The starting design is a nanobody modelled against Mce2R, an HTH-type transcriptional regulator from Micromonosporaceae.

Target sequence: MPWATLPGMAFVPVTRASVSDLVFGQLRDAIVSGTYRTDDTLPGERELATTFQVNRHAVREALRRLQQLGLVRISQGGATRVLNWRVHAGLDLALSLVRSGDVLPVATLVRDMMDMRACIGVDAARLCARRADDAARRRIVRAVEEFADLAPDLTAMGEANIAVWRLILDGCGNTAYLLAFNSLVAGALAVAEVPPQRRATELLDVTGHRRLASAIADGRDVEAAEEARSLLTAALTAPTRKDSRA

Starting nanobody: QVQLQESGGGLVQAGGSLRLSCTTSGRTDNIRLNSWFRQAPGEEREFVGAITRSGSTEYYADSVKGRFTISRDNAKNTFYLQMNSLKTEDTAVYYCAALVLNPDAKLKIKFYWGQGTQVTVSS

Folding the sequences together gives this model.
Amino acid sequence: MPWATLPGMAFVPVTRASVSDLVFGQLRDAIVSGTYRTDDTLPGERELATTFQVNRHAVREALRRLQQLGLVRISQGGATRVLNWRVHAGLDLALSLVRSGDVLPVATLVRDMMDMRACIGVDAARLCARRADDAARRRIVRAVEEFADLAPDLTAMGEANIAVWRLILDGCGNTAYLLAFNSLVAGALAVAEVPPQRRATELLDVTGHRRLASAIADGRDVEAAEEARSLLTAALTAPTRKDSRA
Amino acid sequence: QVQLQESGGGLVQAGGSLRLSCTTSGRTDNIRLNSWFRQAPGEEREFVGAITRSGSTEYYADSVKGRFTISRDNAKNTFYLQMNSLKTEDTAVYYCAALVLNPDAKLKIKFYWGQGTQVTVSS
């Protein structure tokens, strides 16, 4: 896993990107902010290339990426129409905005993604307790013990924790949950808003992880869900801090 | 509405370094992106690099990646281009620019430009 091999450093706040990424990012942000409204027609490729002072290939690439995200529709005649992103975009827009957007508070998006992670993880634990075969159950118990042995090294625990949850997601038998969880983990790692240090309450709860693994191993689906909920919502309690901005 | 002023250009030997500055003024709260472009004699203006208003993302042309770094100081309304390992091919007039979004205008995306500063890299 590419992110599992990172050196465990805190997230770097600066993303380095190409000129096509520049055009893409500016148009994405203009659409999300409402500068370009639903049903507006964007300037044509030539006009955008002139406006951004870039070649038309970079513009064409950016427009195709916007279409893939559900932000525009490119007609056969080449006109590009802005779509209502609240209707047509998916989770990959949120990932794009967390990585490089300037139009929504990053902390808010990360919090929302962590709420979704908890929702998916809770039900994945329940399904895993019901559906996993005996070999998968044993792998999960072993992975939790290996994770527990890393305490209190939060960086190492963070990486091992991802491995534990992937085993749970594999055992739950819901491919959509697995793929969504992978996307949510990538988003959290991209933004340094949820580094291992910020998840310390969750990660250091070794006893809670052991209870989760035991519930899964025994097929106790309701208990697995409750233990997962306790773990996955522990770090998301609203702080007493006055200001949080991204 | 936005005015930009470059400084820091000059003559430098190949392999050397130079730092350009750009100070912005006017309606700076509408700026979304601060950029550097360059134009060699007889050529079209080409993109060098850019940084978002928040500083969250930096963009670079392939020809300068790894050698040039953009940074900003929002308190001073100033952004910079640090140019290292300069080559004779980097000789050009360098322009700073600001991309502005104005939802009330017909052309909603517009660059405002500085006057340019000469960078000459001698062998």
């Amino acid at each position: 896993m590419p992110w599992a091999t990172l050196p465990g450093m805190a997230f770097v706040p600066v993303t380095r990107a190409s000129v096509s990424d520049l055009v893409f990012g500016q148009l994405r942000d203009a659409i999300v902010s409402g500068t370009y409204r639903t049903d507006d027609t964007l300037p044509g490729e030539r006009e955008l290339a002139t406006t951004f002072q870039v070649n038309r290939h970079a513009v064409r690439e950016a427009l195709r990426r916007l279409q893939q995200l559900g932000l525009v529709r490119i007609s056969q005649g080449g006109a590009t129409r802005v779509l209502n992103w609240r209707v047509h975009a998916g989770l990959d827009l949120a990932l794009s905005l967390v990585r490089s957007g300037d139009v929504l508070p990053v902390a808010t998006l990360v919090r929302d993604m962590m709420d979704m992670r908890a929702c998916i993880g809770v039900d994945a634990a329940r399904l895993c307790a019901r559906r996993a075969d005996d070999a998968a159950r044993r792998r999960i118990v072993r992975a939790v013990e290996e994770f527990a042995d890393l305490a209190p090294d939060l960086t190492a625990m963070g990486e091992a924790n991802i491995a534990v949850w992937r085993l749970i997601l594999d055992g739950c038998g819901n491919t959509a949950y697995l793929l969504a969880f992978n996307s949510l983990v990538a988003g959290a790692l991209a933004v340094a808003e949820v580094p291992p240090q910020r998840r310390a309450t969750e990660l250091l709860d070794v006893t809670g992880h052991r209870r989760l693994a035991s519930a899964i191993a025994d097929g106790r689906d309701v208990e697995a869900a409750e233990e997962a909920r306790s773990l996955l919502t522990a770090a998301l309690t609203a702080p007493t801090r006055k200001d949080s901005r991204a | 509405q936005v005015q930009l002023q470059e400084s820091g250009g000059g003559l430098v030997q190949a392999g050397g370094s130079l730092r350009l500055s750009c100070t912005t003024s006017g309606r700076t709260d509408n700026i979304r992106l601060n950029s550097w472009f360059r134009q060699a004699p007889g050529e079209e203006r080409e993109f060098v690099g850019a940084i978002t208003r928040s500083g969250s993302t930096e963009y670079y042309a392939d020809s300068v990646k790894g050698r040039f770094t953009i940074s900003r100081d929002n308190a001073k309304n100033t952004f910079y281009l640090q140019m290292n390992s300069l080559k004779t091919e980097d000789t050009a007039v360098y322009y700073c620019a600001a991309l502005v979004l104005n939802p009330d205008a017909k052309l909603k995306i517009k660059f405002y430009w500085g006057q340019g500063t000469q960078v000459t890299v001698s062998s």

Every structure and binding outcome here is a prediction, with no experimental measurement behind it. Residues are numbered sequentially along each chain, not by an antibody scheme.

The nanobody's CDR2 pairs with the target strand Thr15 to Ala17, while its Leu33, Phe47 and Tyr59 gather around target Leu22 on a neighbouring helix. CDR3 covers target Thr35, Tyr36 and Phe52, and framework residues Phe37 and Trp113 meet target Gln53. Each mutant is compared with the parent sequence, meaning the best design so far, and every swap is in the nanobody.

Problem: Is the tyrosine 59 to arginine mutant a weaker or stronger partner for the target?

Solution: Much weaker, by prediction. Tyr59 lies against target Ala17, Asp21 and Leu22, whereas the arginine mutant cannot be placed reliably. A charged, flexible chain probably suits this partly nonpolar site poorly, despite the nearby aspartate. Tyrosine stays.

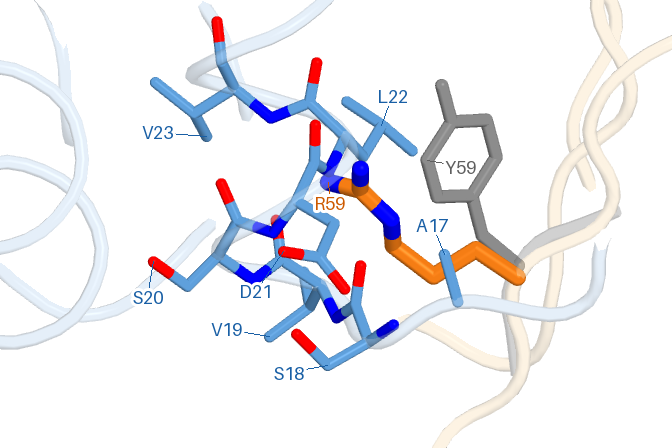
Tyrosine 59 (gray) to arginine (orange), overlaid on the parent's pose, with target residues including Ala17, Asp21 and Leu22 in blue. Each close-up shows one of several predicted models, with close polar atoms joined by dashes; some don't hold up in repeat predictions, and the text doesn't count them.

Problem: Does the tyrosine 59 to serine mutant lose affinity for the target?

Solution: Yes, predicted affinity is lost. Serine still touches target Ala17 and Leu22 and hydrogen-bonds to the Ala17 backbone, but no longer reaches Asp21. New salt bridges elsewhere apparently cannot make up for the ring's broad surface, and the swap is dropped.

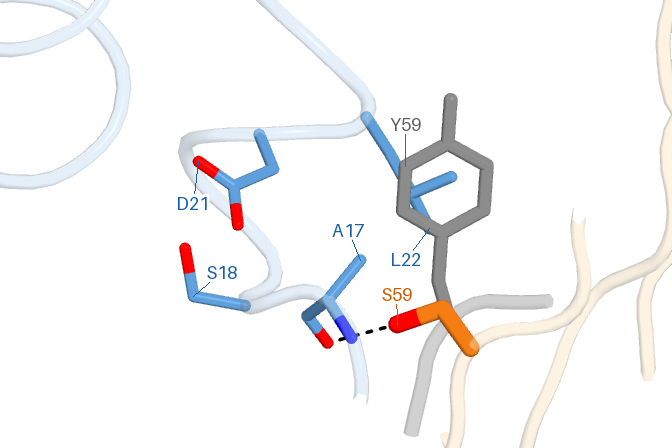
Tyrosine 59 to serine, beside target Ala17, Asp21 and Leu22.

Problem: Does arginine 32 to lysine, with serine 56 to aspartate, strengthen or weaken the complex?

Solution: It greatly weakens the modelled complex. In the parent sequence, Arg32 of CDR1 grazes target Gln26 and Asp102, and Ser56 of CDR2 bonds backbone to backbone with target Thr15. The mutant has no dependable pose. Repulsion between the new aspartate and target Asp102 is plausible, but neither swap is tested alone. Neither is kept.

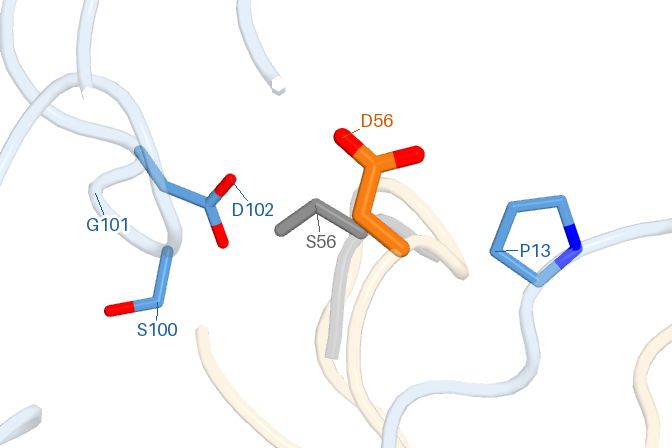
Serine 56 to aspartate, near target Ser100, Gly101 and Asp102.

Problem: Comment on whether serine 56 to arginine favours or disfavours binding.

Solution: It favours predicted binding. The backbone bond to target Thr15 survives, and arginine adds hydrogen bonds to the backbone of target Val98 and Gly101. Its long chain, tipped with hydrogen-bond donors, seems to reach carbonyls that serine cannot. This mutant becomes the parent sequence.

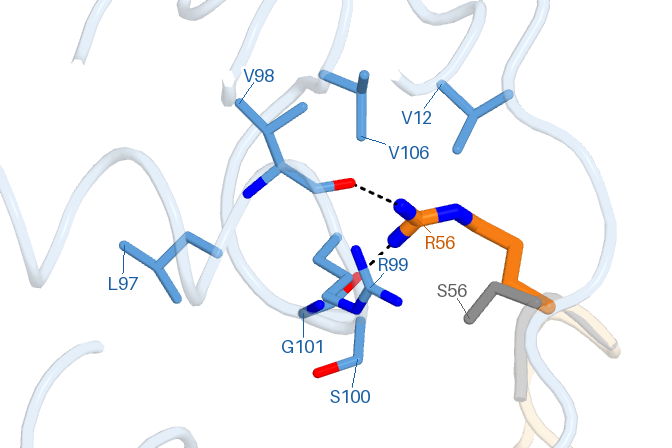
Serine 56 to arginine, with target Val98, Arg99 and Gly101.

Problem: How would you characterise the impact of threonine 52 to arginine, with tyrosine 59 to glycine, on the bound state?

Solution: The computed bound state is strongly destabilised. Thr52 of CDR2 only skims target Gln26 and Asp102. Arginine forms a salt bridge with target Asp29 and bonds to the Ser100 backbone, but approaches the target's positive Arg28. Glycine gives up the tyrosine's packing, and the nanobody shifts, losing backbone bonds to target Asp102. Either swap could contribute, and both are discarded.

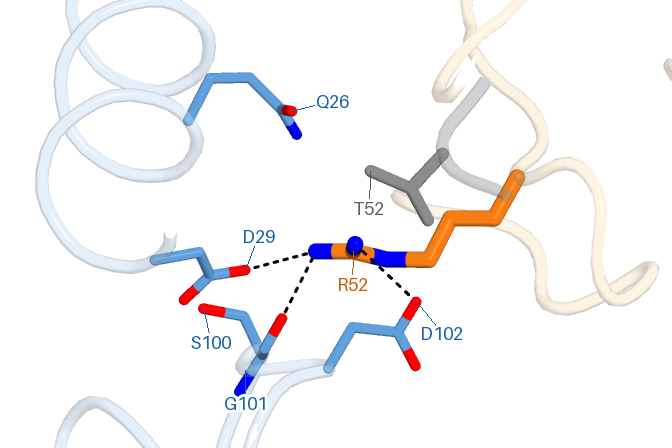
Threonine 52 to arginine, among target Gln26, Asp29, Ser100 and Asp102.

Problem: Say whether arginine 32 to threonine, with leucine 107 to proline, raises binding.

Solution: It does, in the prediction. Thr32 hydrogen-bonds to target Gln26, which arginine only brushes. In CDR3, Leu107 hardly meets target Glu47, and proline makes no lasting contact. Elsewhere, nanobody Arg56 and Lys108 gain bonds to the backbone of target Arg99 and Thr35 respectively, while CDR2 loses some links to the target strand. The short polar threonine may fit better, though proline could also help by stiffening its loop. Both enter the parent sequence.

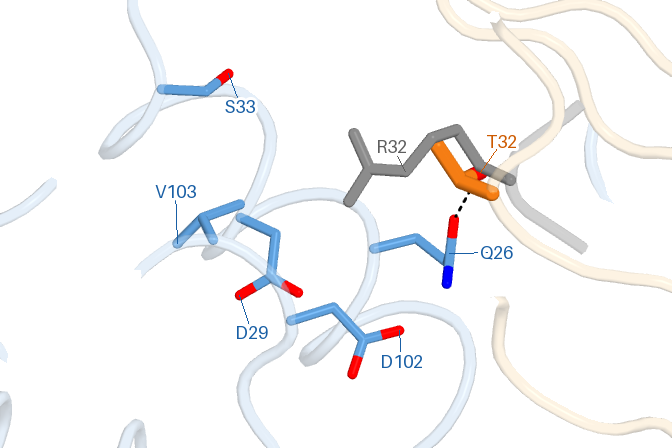
Arginine 32 to threonine, near target Gln26, Asp29 and Asp102.

Problem: Is the mutant combining tyrosine 59 to asparagine and asparagine 102 to aspartate a weaker or stronger partner?

Solution: Weaker, the modelling suggests. Tyr59 here rests on target Ser18, Asp21 and Leu22. Asparagine, like serine, touches target Ala17 and Leu22 and bonds to the Ala17 backbone. Nanobody position 102, in CDR3, stays at the fringe of target Thr35. The parent sequence stands.

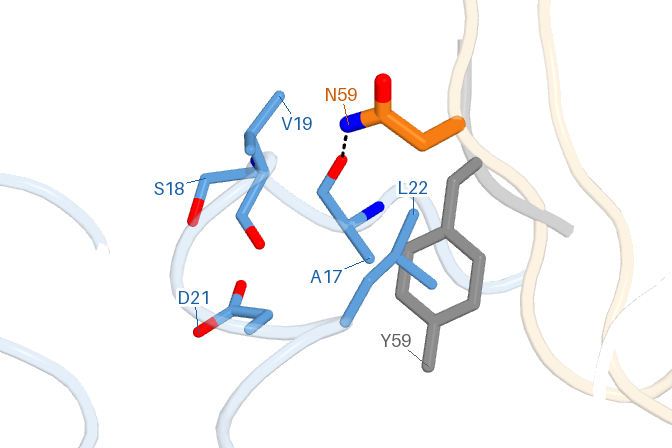
Tyrosine 59 to asparagine, beside target Ala17, Ser18, Asp21 and Leu22.

Problem: Does the mutant with only asparagine 102 to aspartate lose affinity?

Solution: No, computed affinity is roughly preserved. Either side chain scarcely reaches target Thr35, so the added charge seems to matter little. This points to the loss of Tyr59 as the previous mutant's problem. The swap is not carried forward.

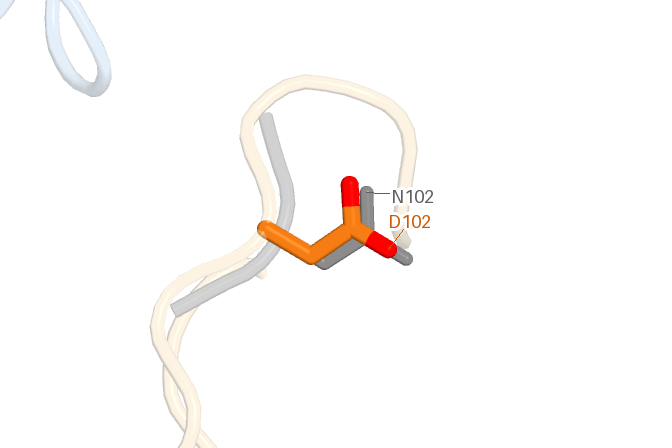
Asparagine 102 to aspartate, with no target residue close enough to draw.

Problem: Does arginine 53 to lysine, with lysine 108 to phenylalanine, strengthen or weaken the complex?

Solution: It is predicted to weaken it. Position 53 in CDR2 keeps its backbone bond to target Asp102. Phe108 still lies on target Thr35 and Tyr36, but lacks lysine's bond to the Thr35 backbone and its salt bridge with target Asp40. Losing these polar contacts may be the cost, although the swaps are not separated. Both are set aside.

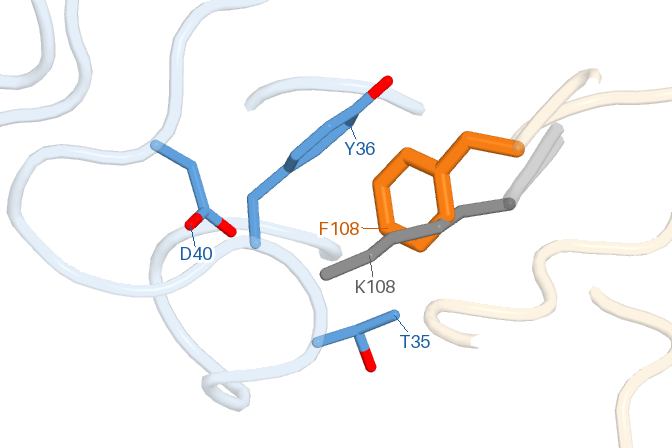
Lysine 108 to phenylalanine, with target Thr35, Tyr36 and Asp40.

Problem: Comment on whether leucine 33 to glutamate, with proline 103 to alanine, favours or disfavours binding.

Solution: It strongly disfavours modelled binding. The contacts alone do not explain this: Glu33 still meets target Leu22 and Gln26, even adding a hydrogen bond to the latter, and Ala103 touches target Thr35 as proline does. Burying a charge against leucine may be costly, and removing proline may loosen CDR3. The parent sequence is unchanged.

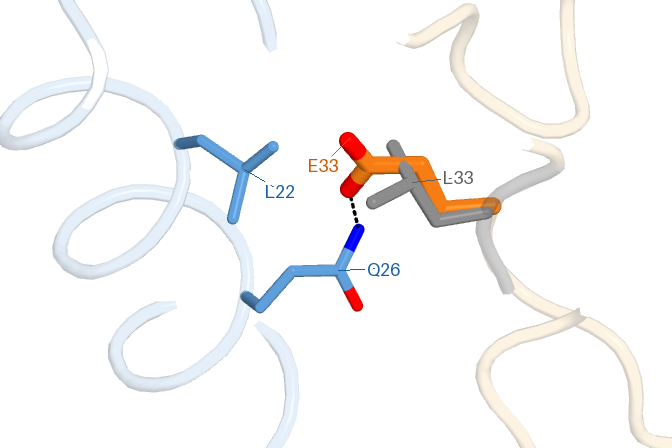
Leucine 33 to glutamate, against target Leu22 and Gln26.

Problem: How would you characterise the impact of threonine 32 to proline, with arginine 56 to serine, on the bound state?

Solution: The predicted bound state is destabilised. Proline loses threonine's hydrogen bond to target Gln26. Serine bonds to target Asp102, but gives up arginine's bonds to the backbone of target Val98, Arg99 and Gly101, and its contact with Val106. This agrees with arginine's earlier advantage, though proline may share the blame. Thr32 and Arg56 stay.

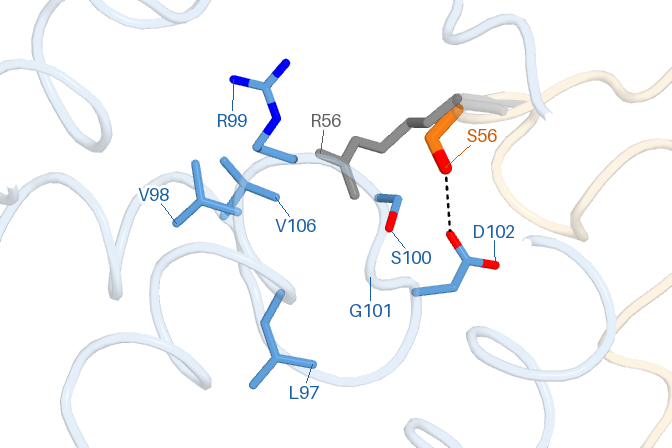
Arginine 56 to serine, near target Val98, Arg99, Gly101 and Asp102.

Problem: Say whether glutamate 58 to leucine, with leucine 101 to valine, raises binding.

Solution: It doesn't; predicted binding is about flat. Neither residue at CDR2 position 58 holds a steady contact in this comparison. In CDR3, position 101 trades target Ala30 for Thr35. Nanobody Lys108 also loses its salt bridge with target Asp40, suggesting that bridge is dispensable. Neither swap is adopted.

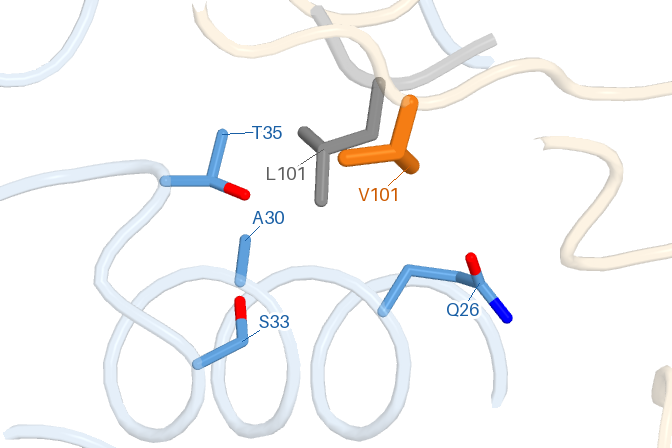
Leucine 101 to valine, beside target Ala30 and Thr35.

Problem: Is the mutant combining isoleucine 109 to phenylalanine and phenylalanine 111 to tyrosine a weaker or stronger partner?

Solution: Stronger, by prediction. Ile109 of CDR3 touches target Tyr36, Thr51 and Phe52. Phenylalanine leaves Thr51 but extends to the target helix at Gln26, Leu27 and Ala30, plausibly filling a largely hydrophobic hollow more completely. Tyr111 keeps the contact with target Phe52 and adds Gln53. A few contacts shift elsewhere, and the credit belongs to the pair, which joins the parent sequence.

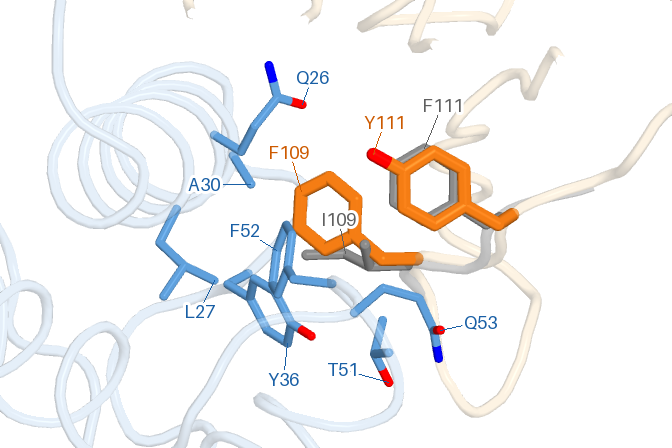
Isoleucine 109 to phenylalanine and phenylalanine 111 to tyrosine, with target Leu27, Ala30, Tyr36, Phe52 and Gln53.

Problem: Does the mutant combining arginine 56 to tyrosine and threonine 57 to tyrosine lose affinity?

Solution: Yes, computed affinity falls. Arg56 here bonds to the backbone of target Val98 and Arg99 and forms a salt bridge with target Glu193. Tyr56 instead leans on target Lys242 and Arg245. Tyr57 lies against target Arg99 and Ser100, whereas threonine makes only glancing contacts. The added packing apparently fails to replace arginine's polar bonds, and neither swap is kept.

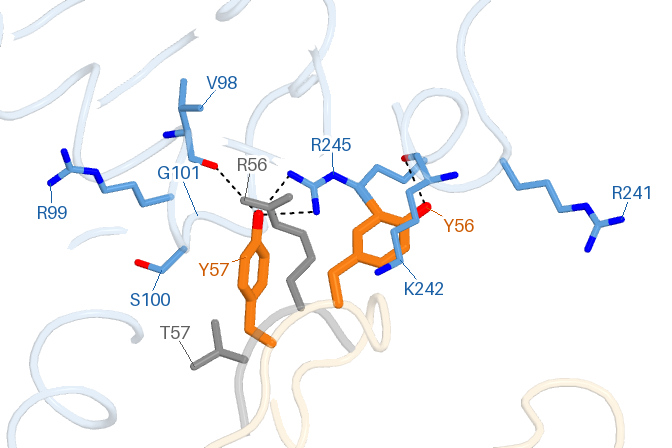
Arginine 56 to tyrosine and threonine 57 to tyrosine, near target Arg99, Ser100, Lys242 and Arg245.

The best design overall carries Thr32, Arg56, Pro107, Phe109 and Tyr111. Its modelled interface is confident, and it is predicted to bind far better than the start.

Final nanobody: QVQLQESGGGLVQAGGSLRLSCTTSGRTDNITLNSWFRQAPGEEREFVGAITRSGRTEYYADSVKGRFTISRDNAKNTFYLQMNSLKTEDTAVYYCAALVLNPDAKPKFKYYWGQGTQVTVSS

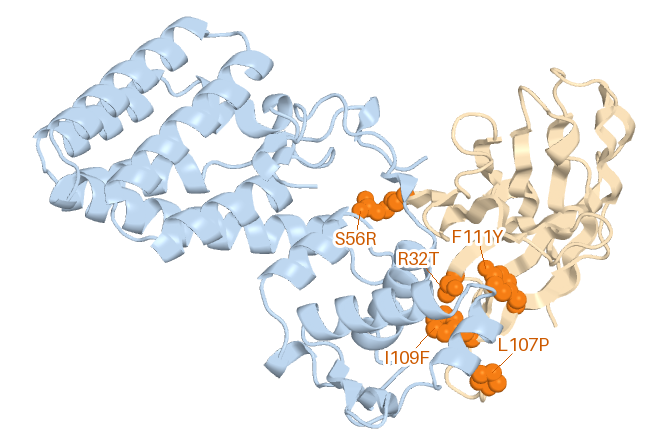
The final complex, with the target pale blue, the nanobody pale orange and side chains that differ from the start as orange spheres.

The predictions favour a binder that covers target Leu22 with large nonpolar surfaces: an aromatic ring at position 59 and probably leucine at 33, alongside Phe47. They favour a long hydrogen-bond donor, arginine, at 56 to reach the target backbone around Val98, while the rest of CDR2 pairs with the target strand and bonds to target Asp102.

On the evidence of paired swaps, they also favour a small polar residue at 32 facing target Gln26, and aromatic rings at 109 and 111 over the target patch formed by Leu27, Tyr36 and Phe52. Nanobody positions 58, 101 and 102 tolerate the swaps tried. The clearest thing to avoid is a small or charged replacement for Tyr59. Less certainly, the predictions discourage acidic residues at 33 or 56, and trading Arg56 or Lys108 for an aromatic ring.